# Side-chain edits in an antibody Fv modelled against ribosomal protein uL29

The target was large ribosomal subunit protein uL29 from a Flavobacteriales bacterium.

Target sequence: MKPAVIREMTLEEVQDALMNERESLDKMRVQHAISPLENPLVLKEKKKDVARLLTELRSREEAQTEETVQEPAQQPAES

Starting Fv, numbered sequentially along each chain: VH: EVKLHQSGAELVNPGASVKISCKAPGYSFLKTAMEWVKQRPGHGLEWIGEIYPKINISNYNEKFKDKATFTADTSSNTAYMQLSSLTSDDSAVYYCAKNNLKYWGQGTTVTVSS VL: DIELTQSPSSMYASLGERVTITCKASQDIGEYLNWFQQKPGKSPKTLIYHADKLMDGVPSRFSGSGSGQDYSLIISSLEFEDMGIYYCLQSASALMTFGGGTKLELK

Predicted complex (target, then binder):
């Protein structure tokens, strides 16, 4: 999944994608431990997608709380 | 300001486990990841990893994936790091931090007896 | 992994002197760089985030600059309370990494 596609997602879409990709990765790691995957590059590519989603999530959190810190009496709603 | 409060110092035996807590303000706890950092005397700072409490996703530095485990309790706005199979190399000050390390806890000293 | 190289590793400076500490990244980090000060026995304190943004309560003598791979922390006029170790951090990748630190001591 390309970083440009991820940047066009909403915060909720990034969060949902990260949860889904992490669950898929966890299932693949268990299967690989029981019976090694025929093509281990699939596991490596999945790890990269999780890392890209995490990087995007971190960037959005920085921008969001930067705005919130200046108004402590009210908290902006997420997504 | 996001004020983080960590649990107190720990003196532990080799091979044991320890669990460090970090409490954040309720308005902040779910909004950003909780980061964890290690500092040994005479060494710099090492990022251990992070947990996103809202979605319960953890991301570990590969160096620490078999050493550290993160959990979070949203009802108490408290994150935890458990360190397992302790050795002398694990003796350090451990920090929690939030919002890409803009806000730091006071540190928790872990001393593993030799 | 993104490596951060701080320069110098240590230095002596006089009160009132302008101090510049540099942090060079092994690749473009898009201004996702923080600067921290750590005094003996204390937790790190963030001075600068996003390369050039000053944290609330940090004296205006501190400033940050840079882009791409090259970043600087500047203290315009050194004060006694500025002694300590300064670190940079990048958050541009999933694996956050710190610079090796710069120890600042009074001449």
């Amino acid at each position: 999944m390309k970083p440009a596609v991820i940047r066009e997602m909403t915060l909720e879409e990034v969060q949902d994608a990260l949860m889904n990709e992490r669950e898929s990765l966890d299932k693949m790691r268990v299967q690989h431990a029981i019976s090694p995957l025929e093509n281990p590059l699939v596991l490596k590519e999945k790890k990269k997608d999780v890392a890209r989603l995490l990087t995007e999530l971190r960037s959005r959190e920085e921008a969001q709380t930067e705005e919130t810190v200046q108004e402590p009496a009210q908290q902006p709603a997420e997504s | 300001e996001v004020k983080l409060h960590q649990s107190g110092a720990e003196l532990v035996n080799p091979g044991a486990s320890v669990k460090i807590s970090c409490k954040a303000p309720g308005y902040s706890f779910l909004k950003t990841a909780m980061e964890w950092v290690k500092q040994r005397p005479g060494h710099g700072l090492e990022w251990i990893g992070e947990i996103y409490p809202k979605i319960n996703i953890s991301n570990y530095n590969e160096k620490f994936k078999d050493k550290a485990t993160f959990t979070a309790d949203t009802s108490s706005n408290t994150a935890y790091m458990q360190l397992s199979s302790l050795t002398s190399d694990d003796s350090a000050v451990y920090y929690c931090a939030k919002n890409n390390l803009k806000y730091w806890g006071q540190g928790t000293t872990v001393t593993v007896s030799s | 992994d993104i490596e951060l190289t701080q320069s110098p590793s240590s230095m002596y400076a006089s009160l009132g002197e302008r101090v510049t500490i540099t942090c060079k990244a092994s690749q473009d980090i898009g201004e996702y760089l923080n600067w921290f000060q750590q005094k003996p026995g204390k937790s790190p304190k963030t001075l600068i985030y996003h390369a050039d943004k000053l944290m609330d309560g940090v004296p205006s003598r501190f400033s940050g600059s840079g882009s791409g791979q090259d970043y600087s922390l500047i203290i315009s006029s050194l004060e006694f309370e500025d002694m300590g170790i300064y670190y940079c951090l990048q958050s541009a990748s999933a694996l956050m990494t710190f610079g090796g630190g710069t120890k600042l001591e009074l001449k």

All structures and effects on binding were computed, and none was tested experimentally.

## The heavy-chain loops and the light-chain rim

The first variant changed heavy asparagine 59 to tyrosine and heavy asparagine 100 to leucine, replacing side chains that lay against target Leu54 and Arg58, respectively. Relative to the parent sequence (the best design so far), it was predicted to be an equivalent binder and was not kept. Both contacts persisted, and heavy Leu100 also reached target Glu62 without evident benefit.

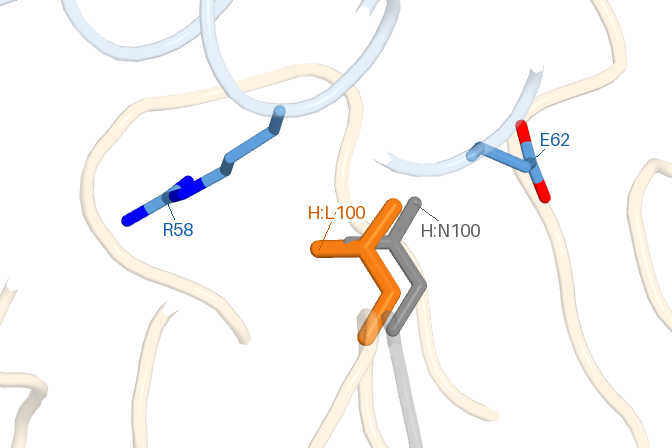
Heavy asparagine 100 to leucine beside target Arg58 and Glu62, with the old side chain gray, the new one orange and target residues blue. These views use one predicted model apiece and draw its polar contacts as dashes; a bond that most other predictions lack is treated as absent in the text.

Light alanine 92 to glycine removed a CDR-L3 methyl group at a position that grazed target Thr55. Recognition was expected to continue essentially unaltered, and the parent stayed. The faint contact remained and light His50 gained a hydrogen bond to target Glu62; the methyl probably contributed little.

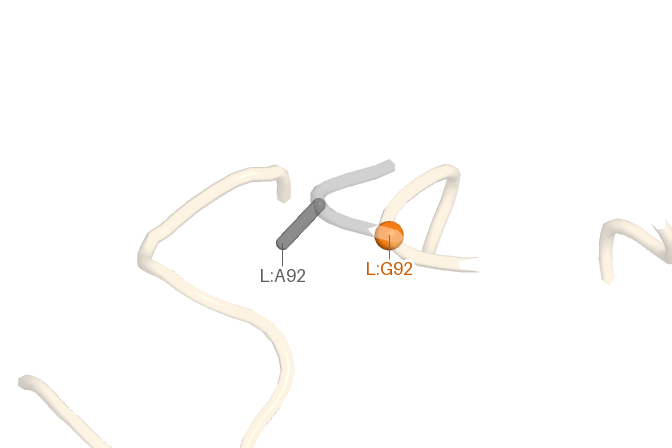
The site of light alanine 92 to glycine.

Heavy threonine 32 to serine was paired with light aspartate 56 to asparagine. The threonine had rested on target Glu61, while the aspartate skimmed target Val69. Predicted binding held steady, and neither edit was retained. Heavy Ser32 still met target Glu61, whose backbone gained a hydrogen bond from heavy Asn99. Light Asn56 made no lasting contact, suggesting that this peripheral interaction was dispensable.

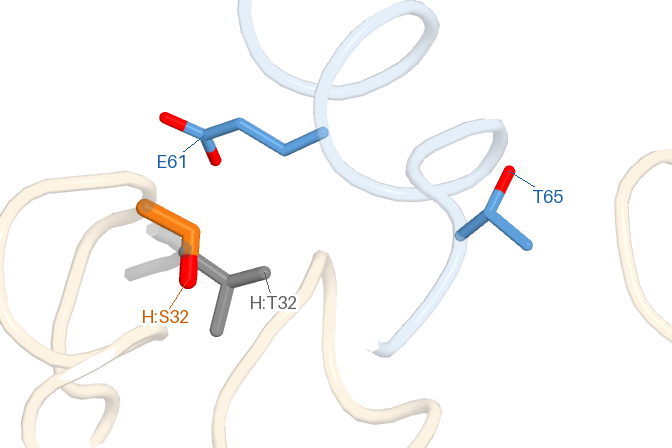
Heavy threonine 32 to serine, with target Glu61 and Thr65.

Heavy isoleucine 55 to tyrosine altered a CDR-H2 contact with target Met19. The edit made the Fv a poorer predicted binder than its parent. No reliable pose emerged, though a longer, polar-tipped ring may fit this nonpolar patch badly.

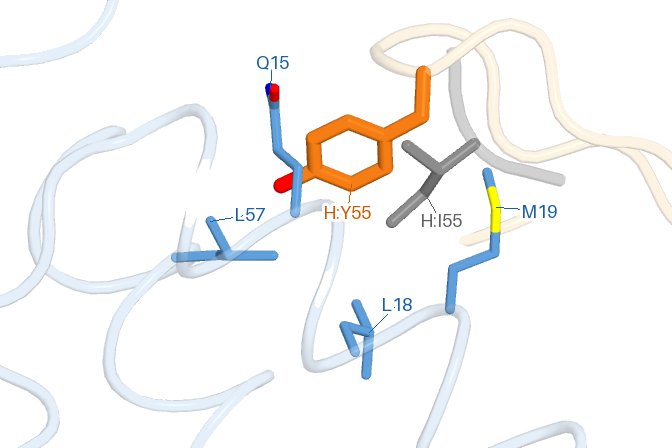
Heavy isoleucine 55 to tyrosine, with target Gln15, Leu18, Met19 and Leu57.

## The loops around target Arg58 and Glu61

Light methionine 96 to glutamine replaced a side chain lying against target Arg58. Recognition was predicted to deteriorate. The complex could not be modelled with confidence, but a polar amide plausibly substitutes poorly for methionine against the arginine's hydrocarbon stem.

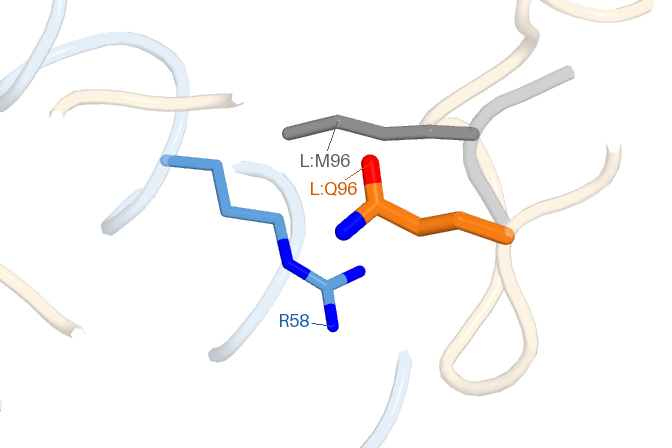
Light methionine 96 to glutamine, with target Arg58.

Light alanine 94 to glutamine lengthened a residue that touched target Ala51 and hydrogen-bonded through its backbone to target Arg58. Computed binding weakened. The new contacts were uncertain; a loop so close to the target helix may lack room for glutamine.

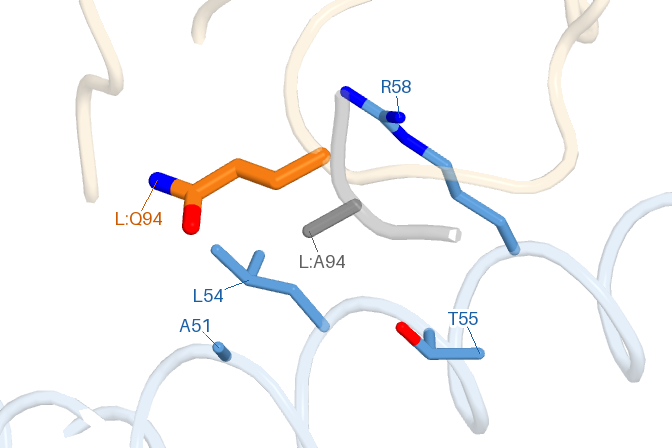
Light alanine 94 to glutamine, with target Ala51, Leu54, Thr55 and Arg58.

The next variant combined heavy threonine 32 to histidine with heavy asparagine 100 to alanine, at positions contacting target Glu61 and Arg58, respectively. It was a better predicted binder and became the parent sequence. Heavy His32 stayed against target Glu61, whereas heavy Ala100 only brushed target Arg58. The imidazole may offer the glutamate a broader polar surface, and alanine may ease crowding, but neither edit was tested alone.

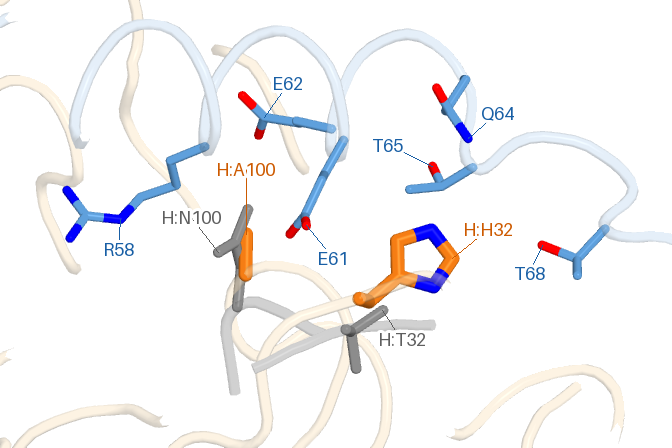
Heavy threonine 32 to histidine and asparagine 100 to alanine, with target residues including Arg58, Glu61, Glu62 and Thr65.

Light tyrosine 32 to leucine removed a CDR-L1 ring that rested on target Ser59. Modelled recognition was about the same, so tyrosine stayed. Leucine made only glancing contact with target Ser59 and Glu62, implying that close packing here was not essential.

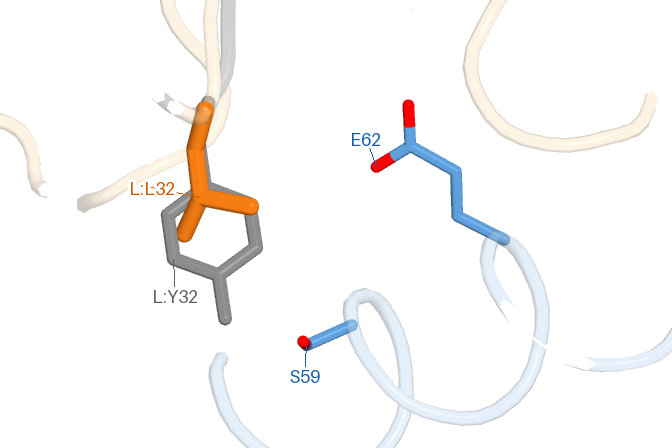
Light tyrosine 32 to leucine, with target Ser59 and Glu62.

Light alanine 94 to phenylalanine placed a ring where alanine had met target Ala51 and made a backbone hydrogen bond to target Arg58. Predicted binding deteriorated sharply, and no dependable pose was obtained. Since polar glutamine had also been unfavorable, size seemed the likeliest cause.

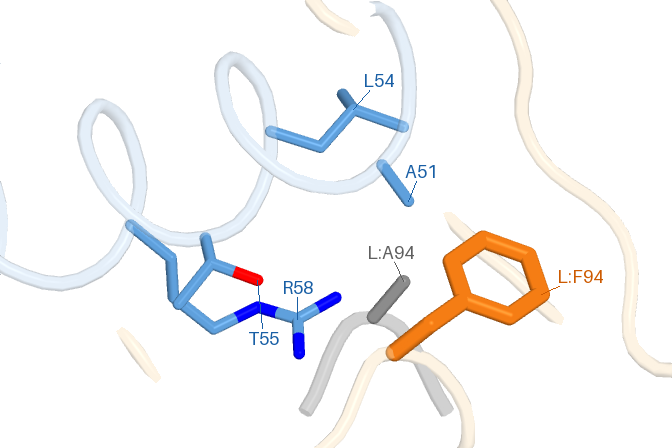
Light alanine 94 to phenylalanine, with target Ala51, Leu54, Thr55 and Arg58.

Heavy alanine 33 to lysine accompanied heavy isoleucine 57 to tryptophan. The alanine's backbone had hydrogen-bonded to target Glu61, and the isoleucine had covered target Leu18, Met19 and Arg22. The variant was a far poorer predicted binder than the parent, and its placement on the target was unresolved. Either enlargement could have disrupted a close fit.

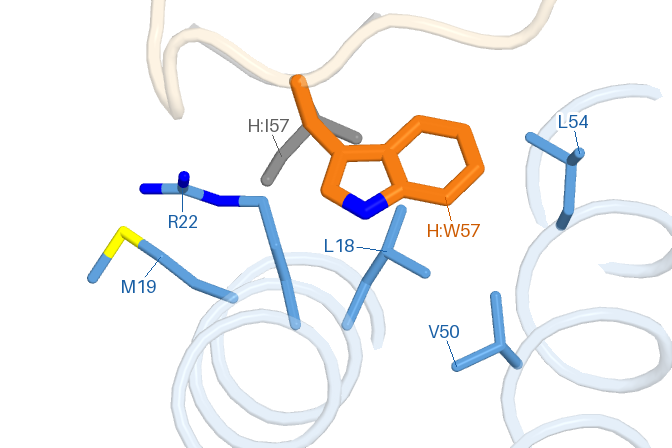
Heavy isoleucine 57 to tryptophan, with target residues including Leu18, Met19 and Arg22.

Light tyrosine 32 to lysine exchanged the ring on target Ser59 for a flexible, positive side chain. Recognition was expected to improve, and the edit was carried forward. Lysine only skimmed target Thr55 and Ser59, while heavy His32 gained a hydrogen bond to the backbone of target Glu61. Because leucine had been neutral, attraction to nearby target Glu62 was a likelier explanation than loss of the ring, although no salt bridge appeared.

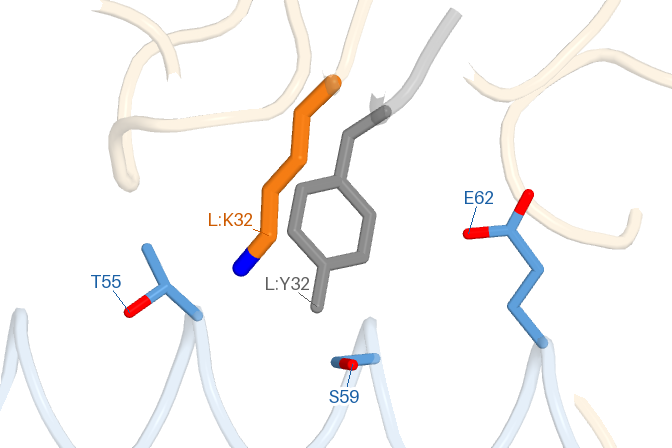
Light tyrosine 32 to lysine, with target Thr55, Ser59 and Glu62.

Light serine 93 to tryptophan enlarged a residue whose backbone hydrogen-bonded to target Arg58. Computed binding declined. That bond survived, light Lys32 gained one to target Ser59, and heavy Tyr27 lost contact with target Glu71. These shifts did not clearly explain the result.

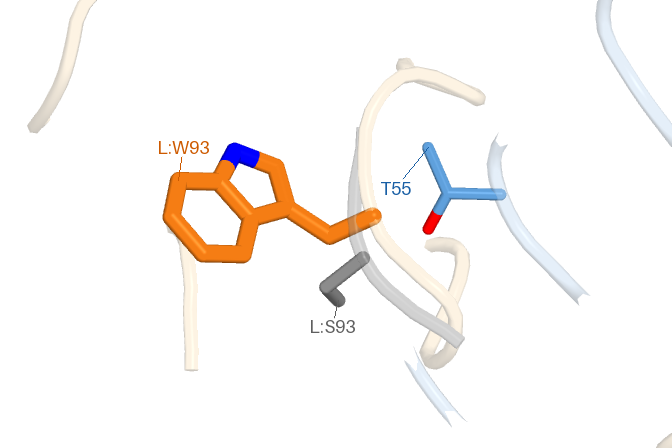
Light serine 93 to tryptophan, with target Thr55.

## CDR-H2 and the facing helices

Heavy tyrosine 52 to glutamine was combined with heavy serine 58 to methionine. The tyrosine had spanned target Leu54, Leu57 and Glu61, and the serine's backbone had hydrogen-bonded to target Arg22. Together the edits made a much poorer predicted binder. Methionine preserved the backbone bond, while glutamine touched target Leu57 and hydrogen-bonded to Glu61 but left Leu54. Light Ala94 also lost target Leu54, and heavy His32 lost its bond to the target backbone. Reduced aromatic packing was a plausible cause, though the methionine could have contributed.

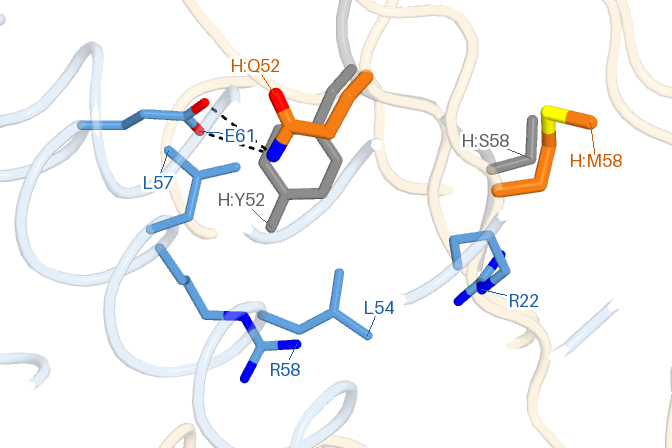
Heavy tyrosine 52 to glutamine and serine 58 to methionine, with target Arg22, Leu54, Leu57, Arg58 and Glu61.

Heavy tyrosine 52 to phenylalanine removed the hydroxyl from the same ring over target Leu54, Leu57 and Glu61. Recognition was predicted to improve, and this variant became the parent. Phenylalanine kept those contacts and added target Arg58; heavy Ile55 reached target Leu18, although heavy Tyr27 parted from target Glu71. Without a hydroxyl to accommodate, the ring probably settled more snugly against the helix.

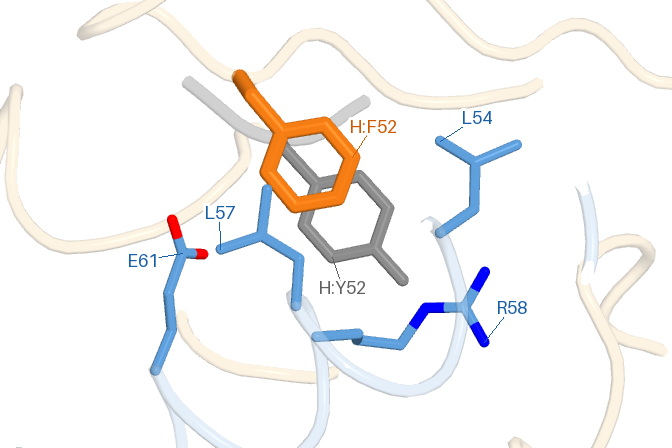
Heavy tyrosine 52 to phenylalanine, with target Leu54, Leu57, Arg58 and Glu61.

Heavy glutamate 50 to glutamine neutralized the salt-bridge partner of target Arg58. Modelled binding fell steeply. Glutamine still hydrogen-bonded to the arginine and is nearly the same size as glutamate, so the missing charge was the likely cause.

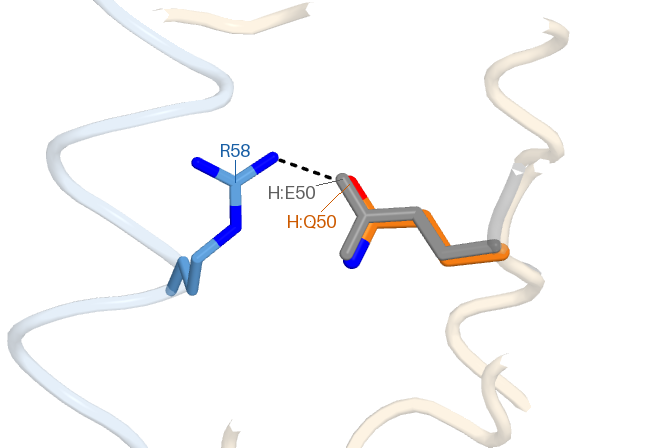
Heavy glutamate 50 to glutamine, with target Arg58.

Heavy isoleucine 57 to histidine replaced the aliphatic side chain on target Leu18, Met19 and Arg22. Relative to the parent, the variant was expected to be a far poorer binder. Histidine lost target Met19, the backbone bond to target Arg22 passed from heavy Ser58 to heavy Asn56, and light Ala94 left target Leu54. A flat, polar ring apparently altered how the loop sat.

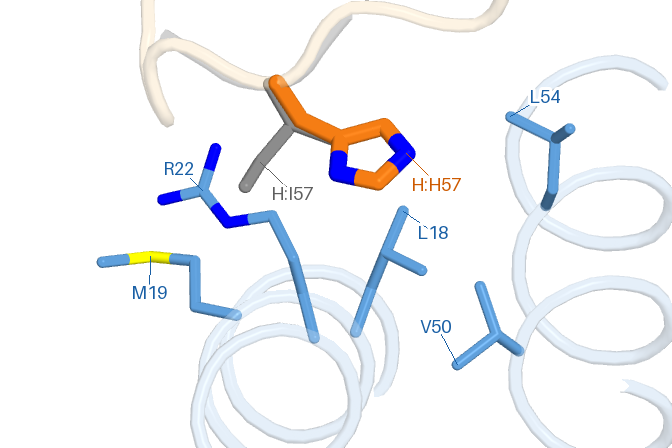
Heavy isoleucine 57 to histidine, with target residues including Leu18, Met19 and Arg22.

Heavy isoleucine 57 to threonine, on that same patch, was paired with heavy serine 58 to phenylalanine, at the backbone bond to target Arg22. Predicted binding deteriorated greatly. Phenylalanine kept that bond, and threonine touched target Leu18 and hydrogen-bonded to Arg22 but lost Met19. Light Ala94 again left target Leu54. The resemblance to the histidine variant suggested lost nonpolar packing, without excluding a cost from phenylalanine.

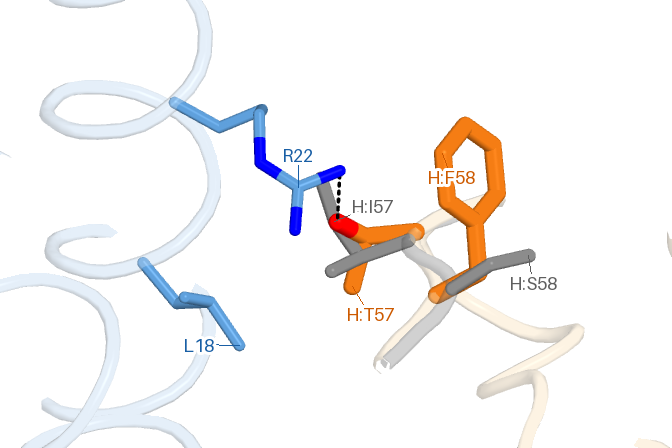
Heavy isoleucine 57 to threonine and serine 58 to phenylalanine, with target Leu18 and Arg22 and the old binder superimposed on the new pose.

## The interface as a whole

The best design carried heavy His32, Phe52 and Ala100 together with light Lys32. It was predicted to bind far better than the starting Fv, with moderate confidence in the modelled interface.

Final sequence: VH: EVKLHQSGAELVNPGASVKISCKAPGYSFLKHAMEWVKQRPGHGLEWIGEIFPKINISNYNEKFKDKATFTADTSSNTAYMQLSSLTSDDSAVYYCAKNALKYWGQGTTVTVSS VL: DIELTQSPSSMYASLGERVTITCKASQDIGEKLNWFQQKPGKSPKTLIYHADKLMDGVPSRFSGSGSGQDYSLIISSLEFEDMGIYYCLQSASALMTFGGGTKLELK

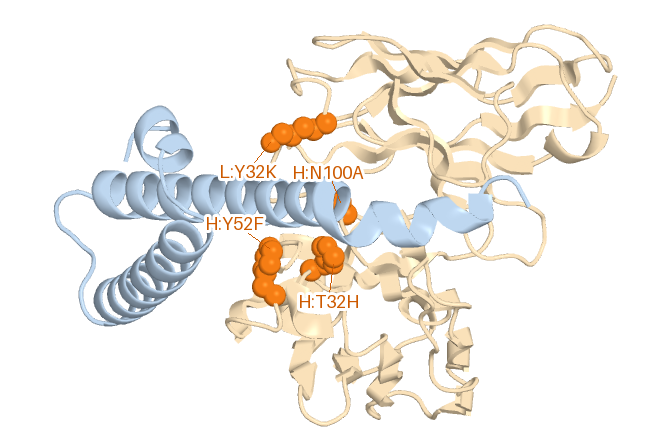
The final complex, with the target pale blue, the binder pale orange and side chains differing from the start as orange spheres.

The predictions favored an interface centred on target Arg58, with a negative charge at heavy 50, methionine at light 96 and backbone hydrogen bonds from light Ser91, Ser93 and Ala94. Beside it, they favored a nonpolar ring at heavy 52 over target Leu54 and Leu57, and branched aliphatic side chains at heavy 55 and 57 against target Leu18 and Met19.

The target's acidic stretch was best matched by polar or basic partners. Heavy His32, introduced alongside the small heavy Ala100, engaged target Glu61 and Thr65; heavy Lys102 and light His50 met target Glu62, with light Lys32 nearby; and light Tyr49 bonded to target Glu66. The predictions argued against neutralizing heavy Glu50, enlarging light Ser93 or Ala94, putting an amide at light 96, or replacing either heavy-chain isoleucine with an aromatic or polar residue.